Designing a minibinder against GcvH

The surface our binder covers is a patch of strands and loops with a helix at one edge. It is rich in glutamate and aspartate, with a few leucines and a tyrosine among them. It belongs to GcvH, a glycine cleavage system protein from a Lentisphaerota bacterium.

Here is the target: MKYYTEDHVWVEIRGDEATIGISQYAVDELGDIEYIELPLEDEDIIVGDDIGLLESNKDSISIYAPLSGTITAVNEELESEPTLISDAPEEKGWICKISNIDDSELDDMMNETSYKKFLRTLNKKAKR

And here is the starting binder, 76 residues long: SEAMYRGRFARLQKRVRKLKRIKARAEANGGQPEAMEKVERNKDRLNKMNRMLTALVTEELAREMRRRWRRAMRGL

Computed backbone of the complex, before any changes:
């Protein structure tokens, strides 16, 4: 099951490990990803921290930590193929994994159904 | 623009400071090989990012960035 933030970061929990990436909506808004700044392995993070950067030919966005924890892995494939995020942001385009998470912080995130509703509110504003 | 690249460089310098803290923690915990290997992978990634950034700017700015980078990386 995935959880989402209003900053378009997704989280997928498997056991005591969380995988983190950006949503399909964020990729659609940003365009083809040409460059990524990855977080550091063994970095301790707090929810809301700026842990990375994504850049396309038209924009750049910060990746904000959706949960507090410790970064245990980064997706090394992104160093040579940042287009993995553009092509499959919620699958092969994952960014990092974290451990030592605080499950109570999930209460502040949206499930997939709520995130789709949130996206509809953004589209209504854009049509005005 | 030069301001955008200087902003990216400042972000890399902040990550170098974080890596120094990560390394200090690893050494305080006995310098275990797995932890020290993560420090080295992080270091290699930051060096690569600095090279990529300096390739995108004027030679004058690149020379300044390389000098400051060497100073920032001391002790890693």
């Amino acid at each position: 099951m995935k959880y989402y933030t209003e900053d378009h970061v997704w989280v997928e929990i498997r056991g005591d490990e969380a995988t983190i990436g950006i949503s399909q909506y964020a990729v659609d808004e940003l365009g083809d990803i040409e460059y990524i700044e990855l977080p550091l392995e063994d970095e301790d993070i707090i929810v809301g921290d700026d842990i990375g950067l994504l850049e396309s030919n038209k924009d750049s966005i910060s990746i904000y930590a959706p949960l507090s924890g410790t970064i245990t892995a980064v997706n090394e494939e992104l160093e040579s193929e940042p287009t993995l995020i553009s092509d499959a942001p919620e699958e092969k385009g994952w960014i990092c994994k974290i451990s030592n998470i605080d499950d109570s912080e999930l209460d502040d995130m949206m499930n997939e159904t709520s995130y789709k509703k949130f996206l509809r509110t953004l589209n209504k504003k854009a049509k005005r | 623009s030069e301001a955008m690249y200087r902003g990216r460089f400042a972000r890399l310098q902040k990550r170098v400071r974080k890596l120094k803290r990560i390394k200090a923690r690893a050494e305080a915990n006995g310098g275990q090989p797995e932890a020290m290997e993560k420090v080295e992978r992080n270091k290699d990634r930051l060096n690569k990012m600095n090279r990529m950034l300096t390739a995108l700017v004027t030679e004058e700015l690149a020379r300044e960035m390389r000098r400051r980078w060497r100073r920032a990386m001391r002790g890693l």

The binder meets this surface with its first two helices. We compare each mutant with the parent, meaning the best design so far. All the structures and outcomes we discuss are a structural model's predictions, plausible but untested by experiment.

1. We begin with K38L+R45K, both in helix 2. The binder's Lys38 forms a salt bridge with target Asp42, while its Arg45 pairs with target Glu41, Glu76 and Glu79. The mutant ranks far lower than the parent. It cannot be placed on the target with confidence, so we have no new contacts to inspect. Weakened charge pairing is a plausible cause, but either mutation could be responsible.

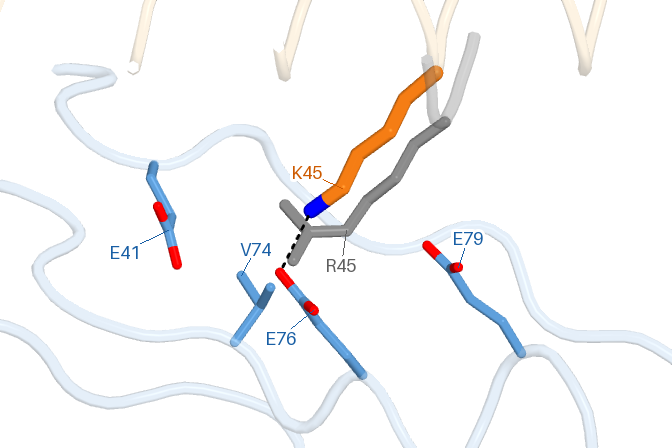
R45K is shown with target Glu41, Val74, Glu76 and Glu79, the old side chain in gray, the new in orange and the target's residues in blue. Only one of the repeated predictions is pictured each time, with dashes for its possible hydrogen bonds; the description keeps to bonds found in a majority of the models.

2. A35S adds a hydroxyl to a helix 2 alanine that only grazes target Asp42. This mutant scores above the parent and takes its place. The serine makes the same faint contact, while over in helix 1, binder Arg15 now rests against target Leu40. A small shift in seating may be involved, since the local contact doesn't explain the gain.

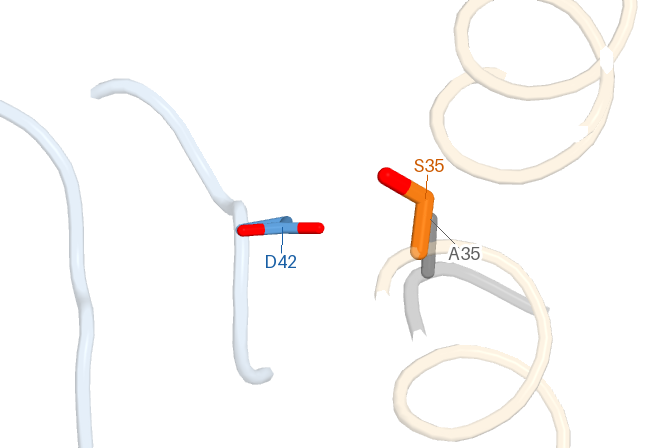
A35S is shown beside target Asp42.

3. I22L changes a helix 1 isoleucine that lies against target Leu40, Asp42 and Glu43. The ranking hardly moves, and we keep the parent. Leucine touches the same residues, and binder Lys48 picks up a hydrogen bond to target Ser80. The site seems indifferent to where this side chain branches.

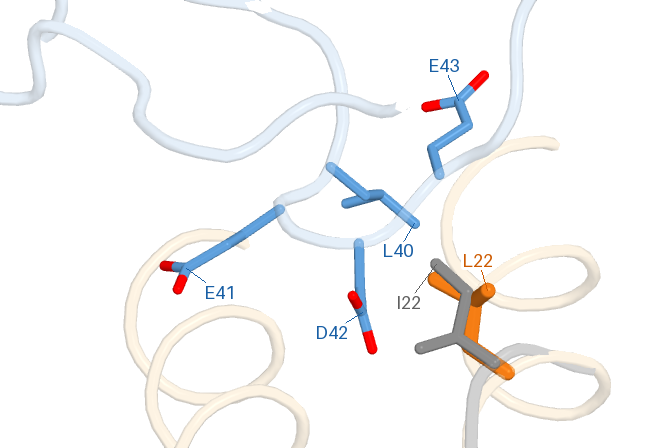
I22L appears among target Leu40, Glu41, Asp42 and Glu43.

4. R8W replaces a helix 1 arginine that, in this parent, leans on target Tyr35 and pairs with target Glu55. The mutant is predicted to bind much more weakly. Tryptophan touches both residues, but its neutral ring cannot form the salt bridge. Probably packing alone cannot replace the charge, though the ring's bulk may also matter.

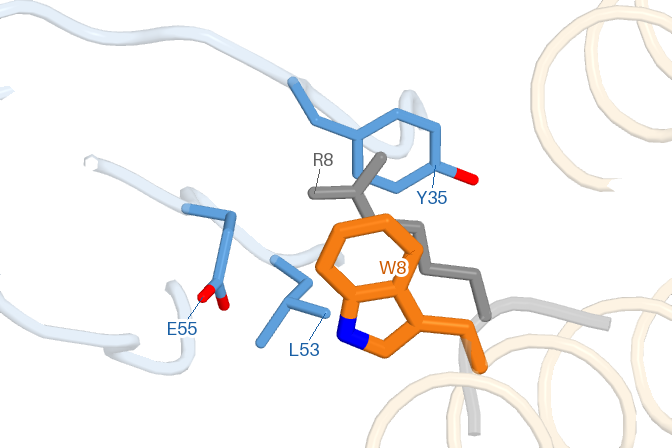
R8W is drawn with target Tyr35, Leu53 and Glu55.

5. Now take I22F+R41F. Binder Ile22 sits on the target loop bearing Leu40, Asp42 and Glu43, and binder Arg41, in helix 2, pairs with target Glu41. The combination is inferior by the score. The new Phe41 lies against target Glu41, Val74 and Glu76, but Phe22 reaches only target Asp42, and binder Leu46 also loses target Leu40. We might infer that a ring at position 22 spoils the packing around that target leucine.

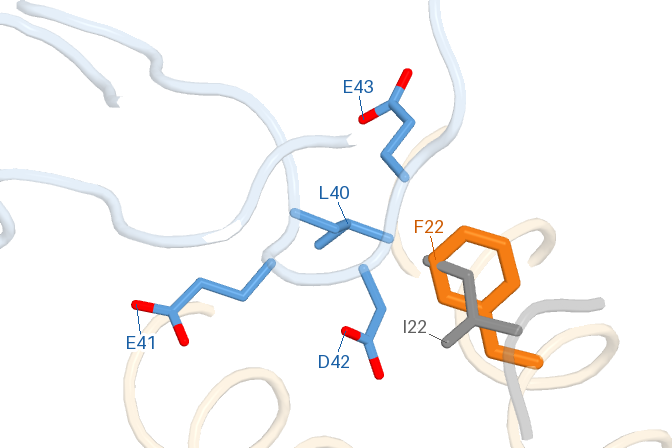
I22F is shown with target Leu40, Glu41, Asp42 and Glu43.

6. R41Y alone alters the binder arginine that bridges to target Glu41. It scores about level with the parent, which stays. Tyrosine covers target Glu41, Val74 and Glu76 and hydrogen bonds to the last of these. Its contacts may roughly repay the lost salt bridge.

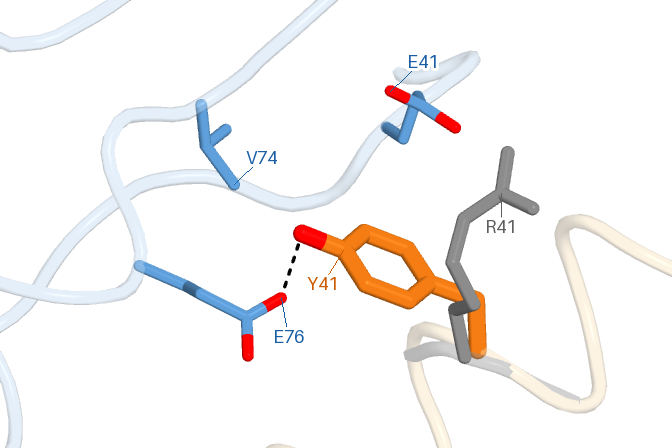
R41Y appears with target Glu41, Val74 and Glu76.

7. With I22M we return to the binder isoleucine resting on target Leu40, Asp42 and Glu43. Predicted binding is essentially unchanged, so isoleucine remains. Methionine preserves those contacts, and the binder's Leu53 now meets target Tyr35. A flexible, nonpolar chain apparently fills this spot about as well as a branched one.

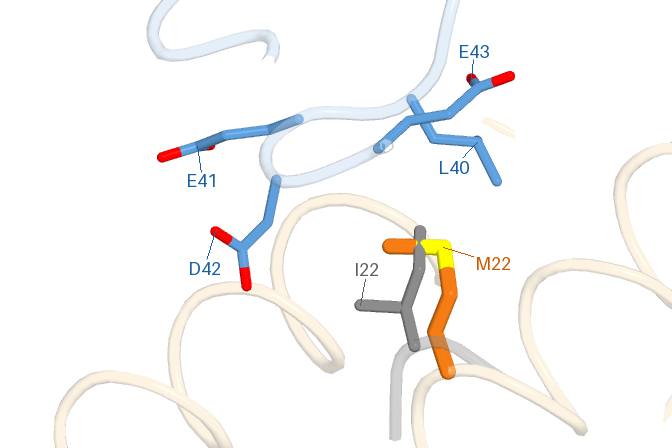
I22M is drawn among target Leu40, Glu41, Asp42 and Glu43.

8. M52I changes a helix 2 methionine that now just brushes target Glu79 and Ser80. The mutation is computed to be about neutral and is not kept. Isoleucine touches the same pair just as lightly, so there is probably little to gain or lose from this swap at the rim.

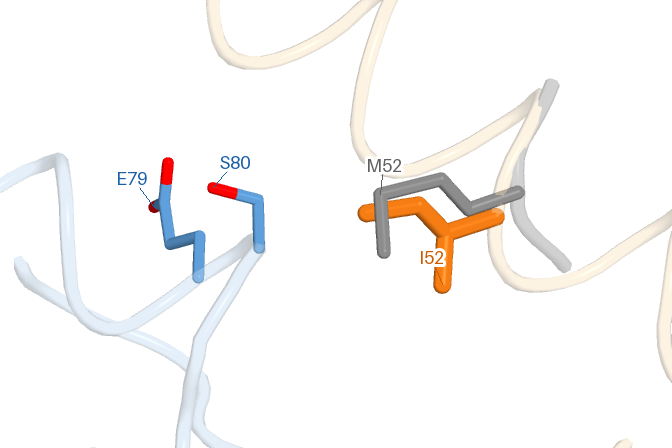
M52I is shown near target Glu79 and Ser80.

9. R8K+K38N involves both helices. Binder Arg8 contacts target Tyr35 and Glu55, and binder Lys38 pairs with target Asp42. This mutant scores far below the parent. Lys8 keeps the salt bridge to target Glu55, while Asn38 offers target Asp42 a neutral hydrogen bond. Binder Arg11 also loses its hydrogen bond to the backbone of target Gly52. The missing charge at position 38 is a reasonable suspect, but lysine may also be a poor substitute at position 8.

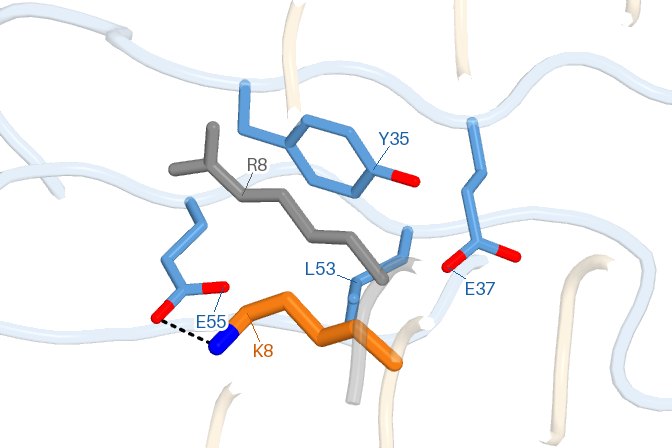
R8K appears with target Tyr35, Glu37, Leu53 and Glu55.

10. Next is R45K+M52L. In this parent, binder Arg45 hydrogen bonds to the backbone of target Pro39, lies across Val74 and Glu76, and pairs with Glu79. Binder Met52 skims target Glu79 and Ser80. The pair is computed to be strongly unfavorable. Lys45 shifts its salt bridge to target Glu76 and loses the backbone bond, and Leu52 makes no lasting contact. Arginine's broad guanidinium group may link the target's loop and helix as lysine cannot, although neither mutation is isolated here.

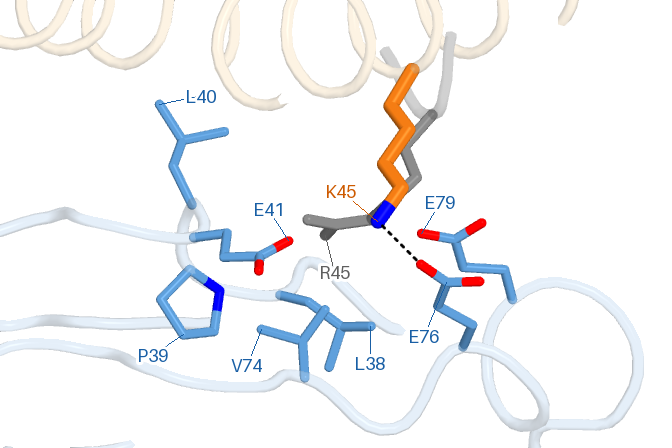
R45K is drawn with target residues including Pro39, Val74, Glu76 and Glu79.

11. I22T+K38R changes two binder residues facing one loop: Ile22, on target Leu40, Asp42 and Glu43, and Lys38, on target Glu41 and Asp42. By the score, the result is far inferior. Arg38 retains the salt bridge to target Asp42, but Thr22 scarcely reaches the loop. The likelier explanation is that small, polar threonine leaves target Leu40 less well covered, though the larger arginine could contribute.

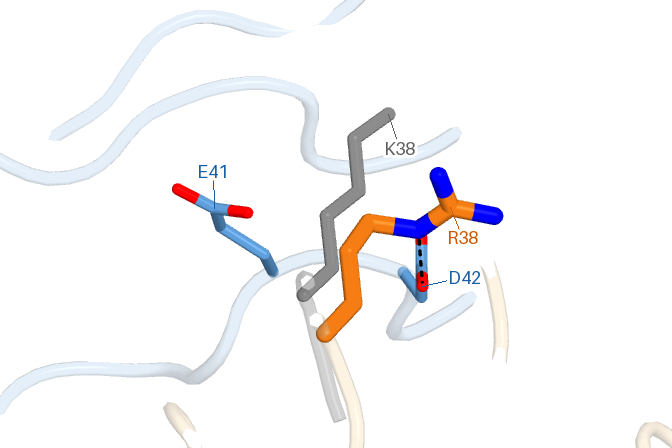
K38R is shown beside target Glu41 and Asp42.

12. R41F now comes by itself, replacing the binder arginine paired with target Glu41. It ranks alongside the parent, which we retain. The ring settles on target Glu41, Val74 and Glu76, apparently an even trade for the charge. This points to I22F, alone or in combination, as the trouble in mutant 5.

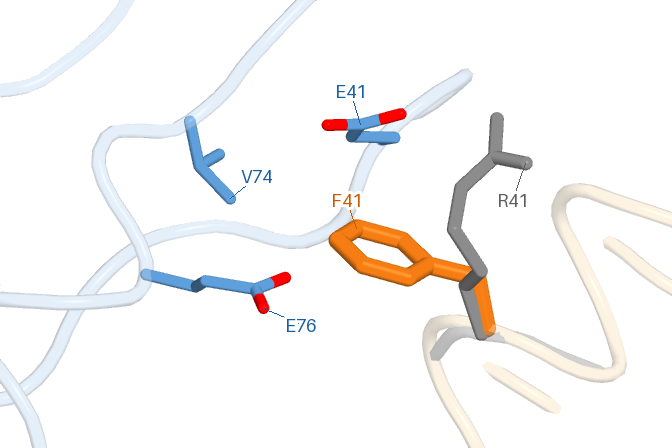
R41F appears with target Glu41, Val74 and Glu76.

13. Consider R15E+S35D. In helix 1, Arg15 pairs with target Glu37 and Glu43, touches Pro39 and Leu40, and hydrogen bonds to the backbone of Ile51. Binder Ser35 grazes target Asp42. The mutant is predicted to bind more weakly. Each new carboxylate sits near a like charge, Glu15 by target Glu43 and Asp35 by target Asp42, so repulsion at either site is a likely cause.

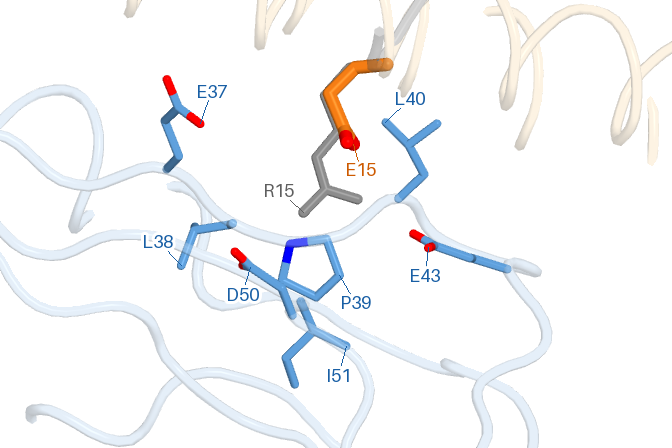
R15E is drawn with target residues including Glu37, Leu40, Glu43 and Ile51.

14. R11Q+K38T again spans both helices. Arg11, in helix 1, forms salt bridges with target Glu37 and Asp50, rests on Leu53, and hydrogen bonds to the backbone of Gly52. Binder Lys38 pairs with target Asp42. Against the parent, this mutant ranks much lower. Gln11 hardly reaches target Glu37, and Thr38 touches target Glu41 and Asp42 without a salt bridge. Losing charge pairs on both helices probably accounts for the drop.

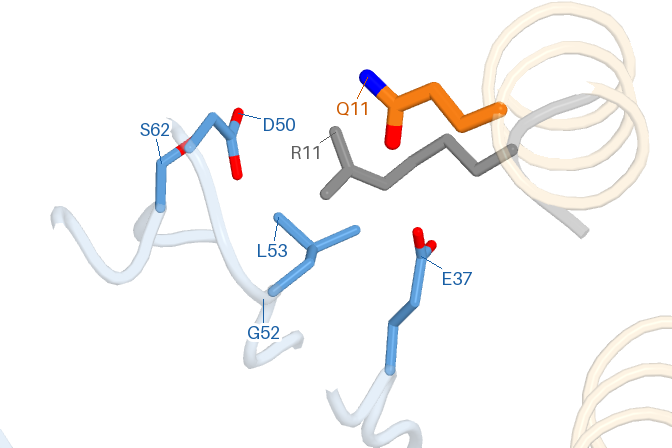
R11Q is shown with target Glu37, Asp50, Gly52, Leu53 and Ser62.

15. R11N+K18F stays within helix 1, where Arg11 bridges target Glu37 and Asp50, and Lys18 pairs with target Glu43. Predicted binding is far weaker. Asn11 only brushes target Asp50, Phe18 meets target Glu43 with no charge to offer, and binder Arg15 loses its bridge to target Glu37. These acids seem to need positive partners, though we cannot divide the cost between the mutations.

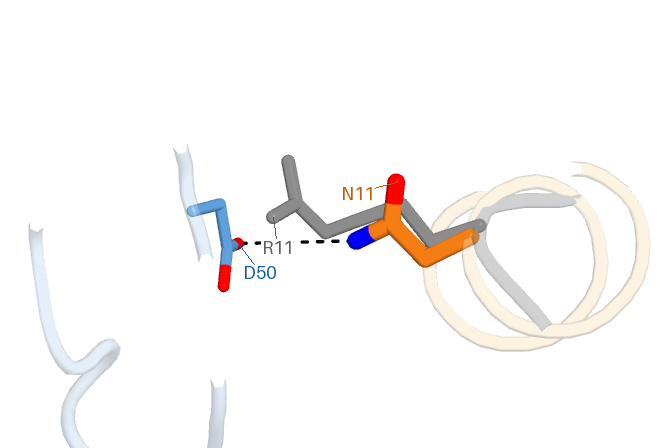
R11N appears near target Asp50, with the old binder overlaid on the new pose.

16. M4R+R15Q also lies in helix 1. Met4 lightly touches target Glu55, and Arg15 pairs with target Glu37 and Glu43. The mutant is superior by the score and becomes the parent. Arg4 forms a salt bridge with target Glu55 and hydrogen bonds to the backbone of target Ser56. Gln15 rests on target Glu37 and bonds to the backbone of target Leu38. Plausibly the arginine adds an anchor while glutamine keeps a polar contact without glutamate's repulsion, but neither is tested alone.

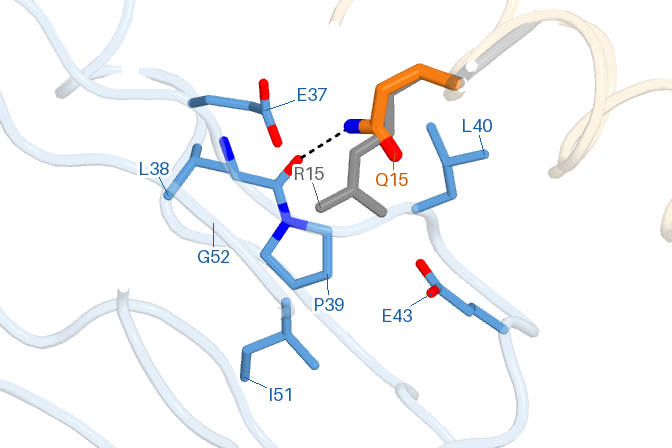
R15Q is drawn with target residues including Glu37, Leu38 and Glu43.

17. S35P replaces a helix 2 serine that has no consistent target contact in the new parent. The two score about the same, so serine stays. Proline just grazes target Asp42. It often disrupts helices, but may be tolerated here because the position appears to lie near the start of one.

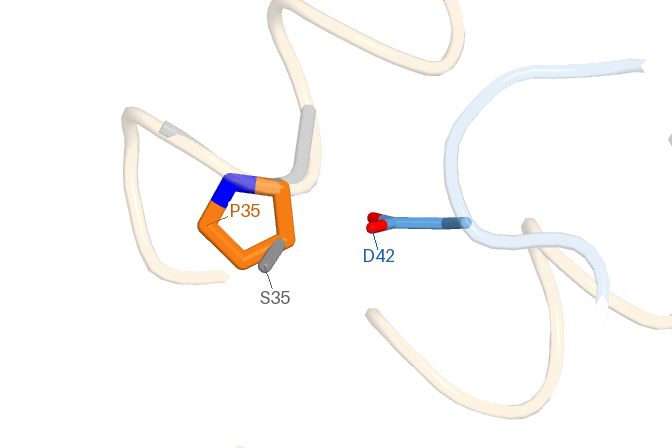
S35P is shown beside target Asp42.

18. R25Q+R41Y changes Arg25 in helix 1, paired with target Asp44, and Arg41 in helix 2, paired with target Glu41. The mutant ranks about even with the parent and is not adopted. Gln25 has no stable contact, while Tyr41 lies against target Glu41 and hydrogen bonds to target Glu76. Since R41Y alone is also neutral, the bridge to target Asp44 probably contributes little.

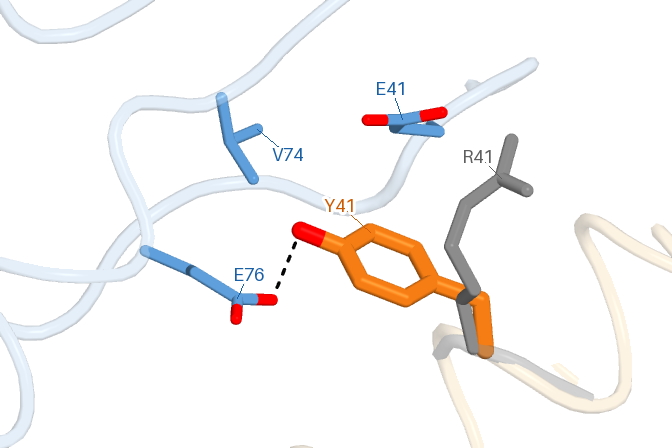
R41Y is drawn with target Glu41, Val74 and Glu76.

Our best design, then, carries M4R+R15Q+A35S. It ranks far higher than the starting binder, and its interface is predicted with confidence.

Here is its sequence: SEARYRGRFARLQKQVRKLKRIKARAEANGGQPESMEKVERNKDRLNKMNRMLTALVTEELAREMRRRWRRAMRGL

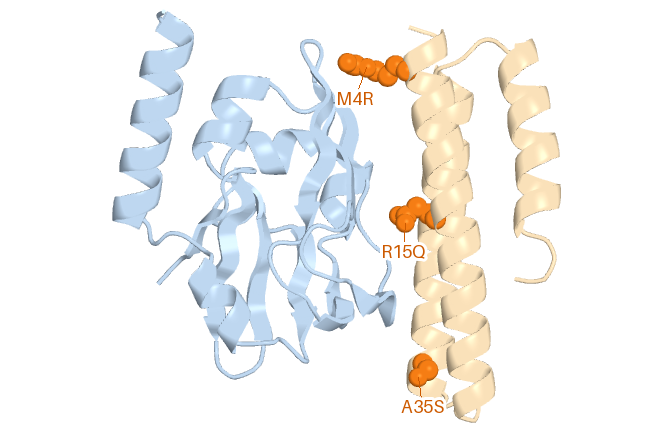
The whole final complex is shown with the target in pale blue, the binder in pale orange and the side chains that differ from the start as orange spheres.

So what does this target want? The predictions favor long, positive side chains that reach its acids, often while also bonding to its backbone. On helix 1, that means Arg4 and Arg8 at target Glu55, Arg11 at target Glu37 and Asp50, and Lys18 at target Glu43. On helix 2, it means Lys38 at target Asp42 and Arg45 between target Pro39 and Glu79. Only Arg8 is tested alone, so the case for the others rests on paired mutations and modelled contacts.

Among those charges, the predictions favor nonpolar cover for target Leu40, supplied by binder Leu46 and by isoleucine, leucine or methionine at position 22. Binder Met49 covers target Tyr35, and the neutral amides of binder Gln15 and Asn42 bond to the target's backbone. There is more freedom at binder position 41, which accepts aromatic rings, and apparently at 25 and 52.

As for what to avoid in the binder, the predictions argue against tryptophan at position 8. With the caution that paired mutations require, they also disfavor neutral side chains at 11, 18 and 38, lysine at 45, phenylalanine or threonine at 22, and acids at 15 and 35, where they face the target's own.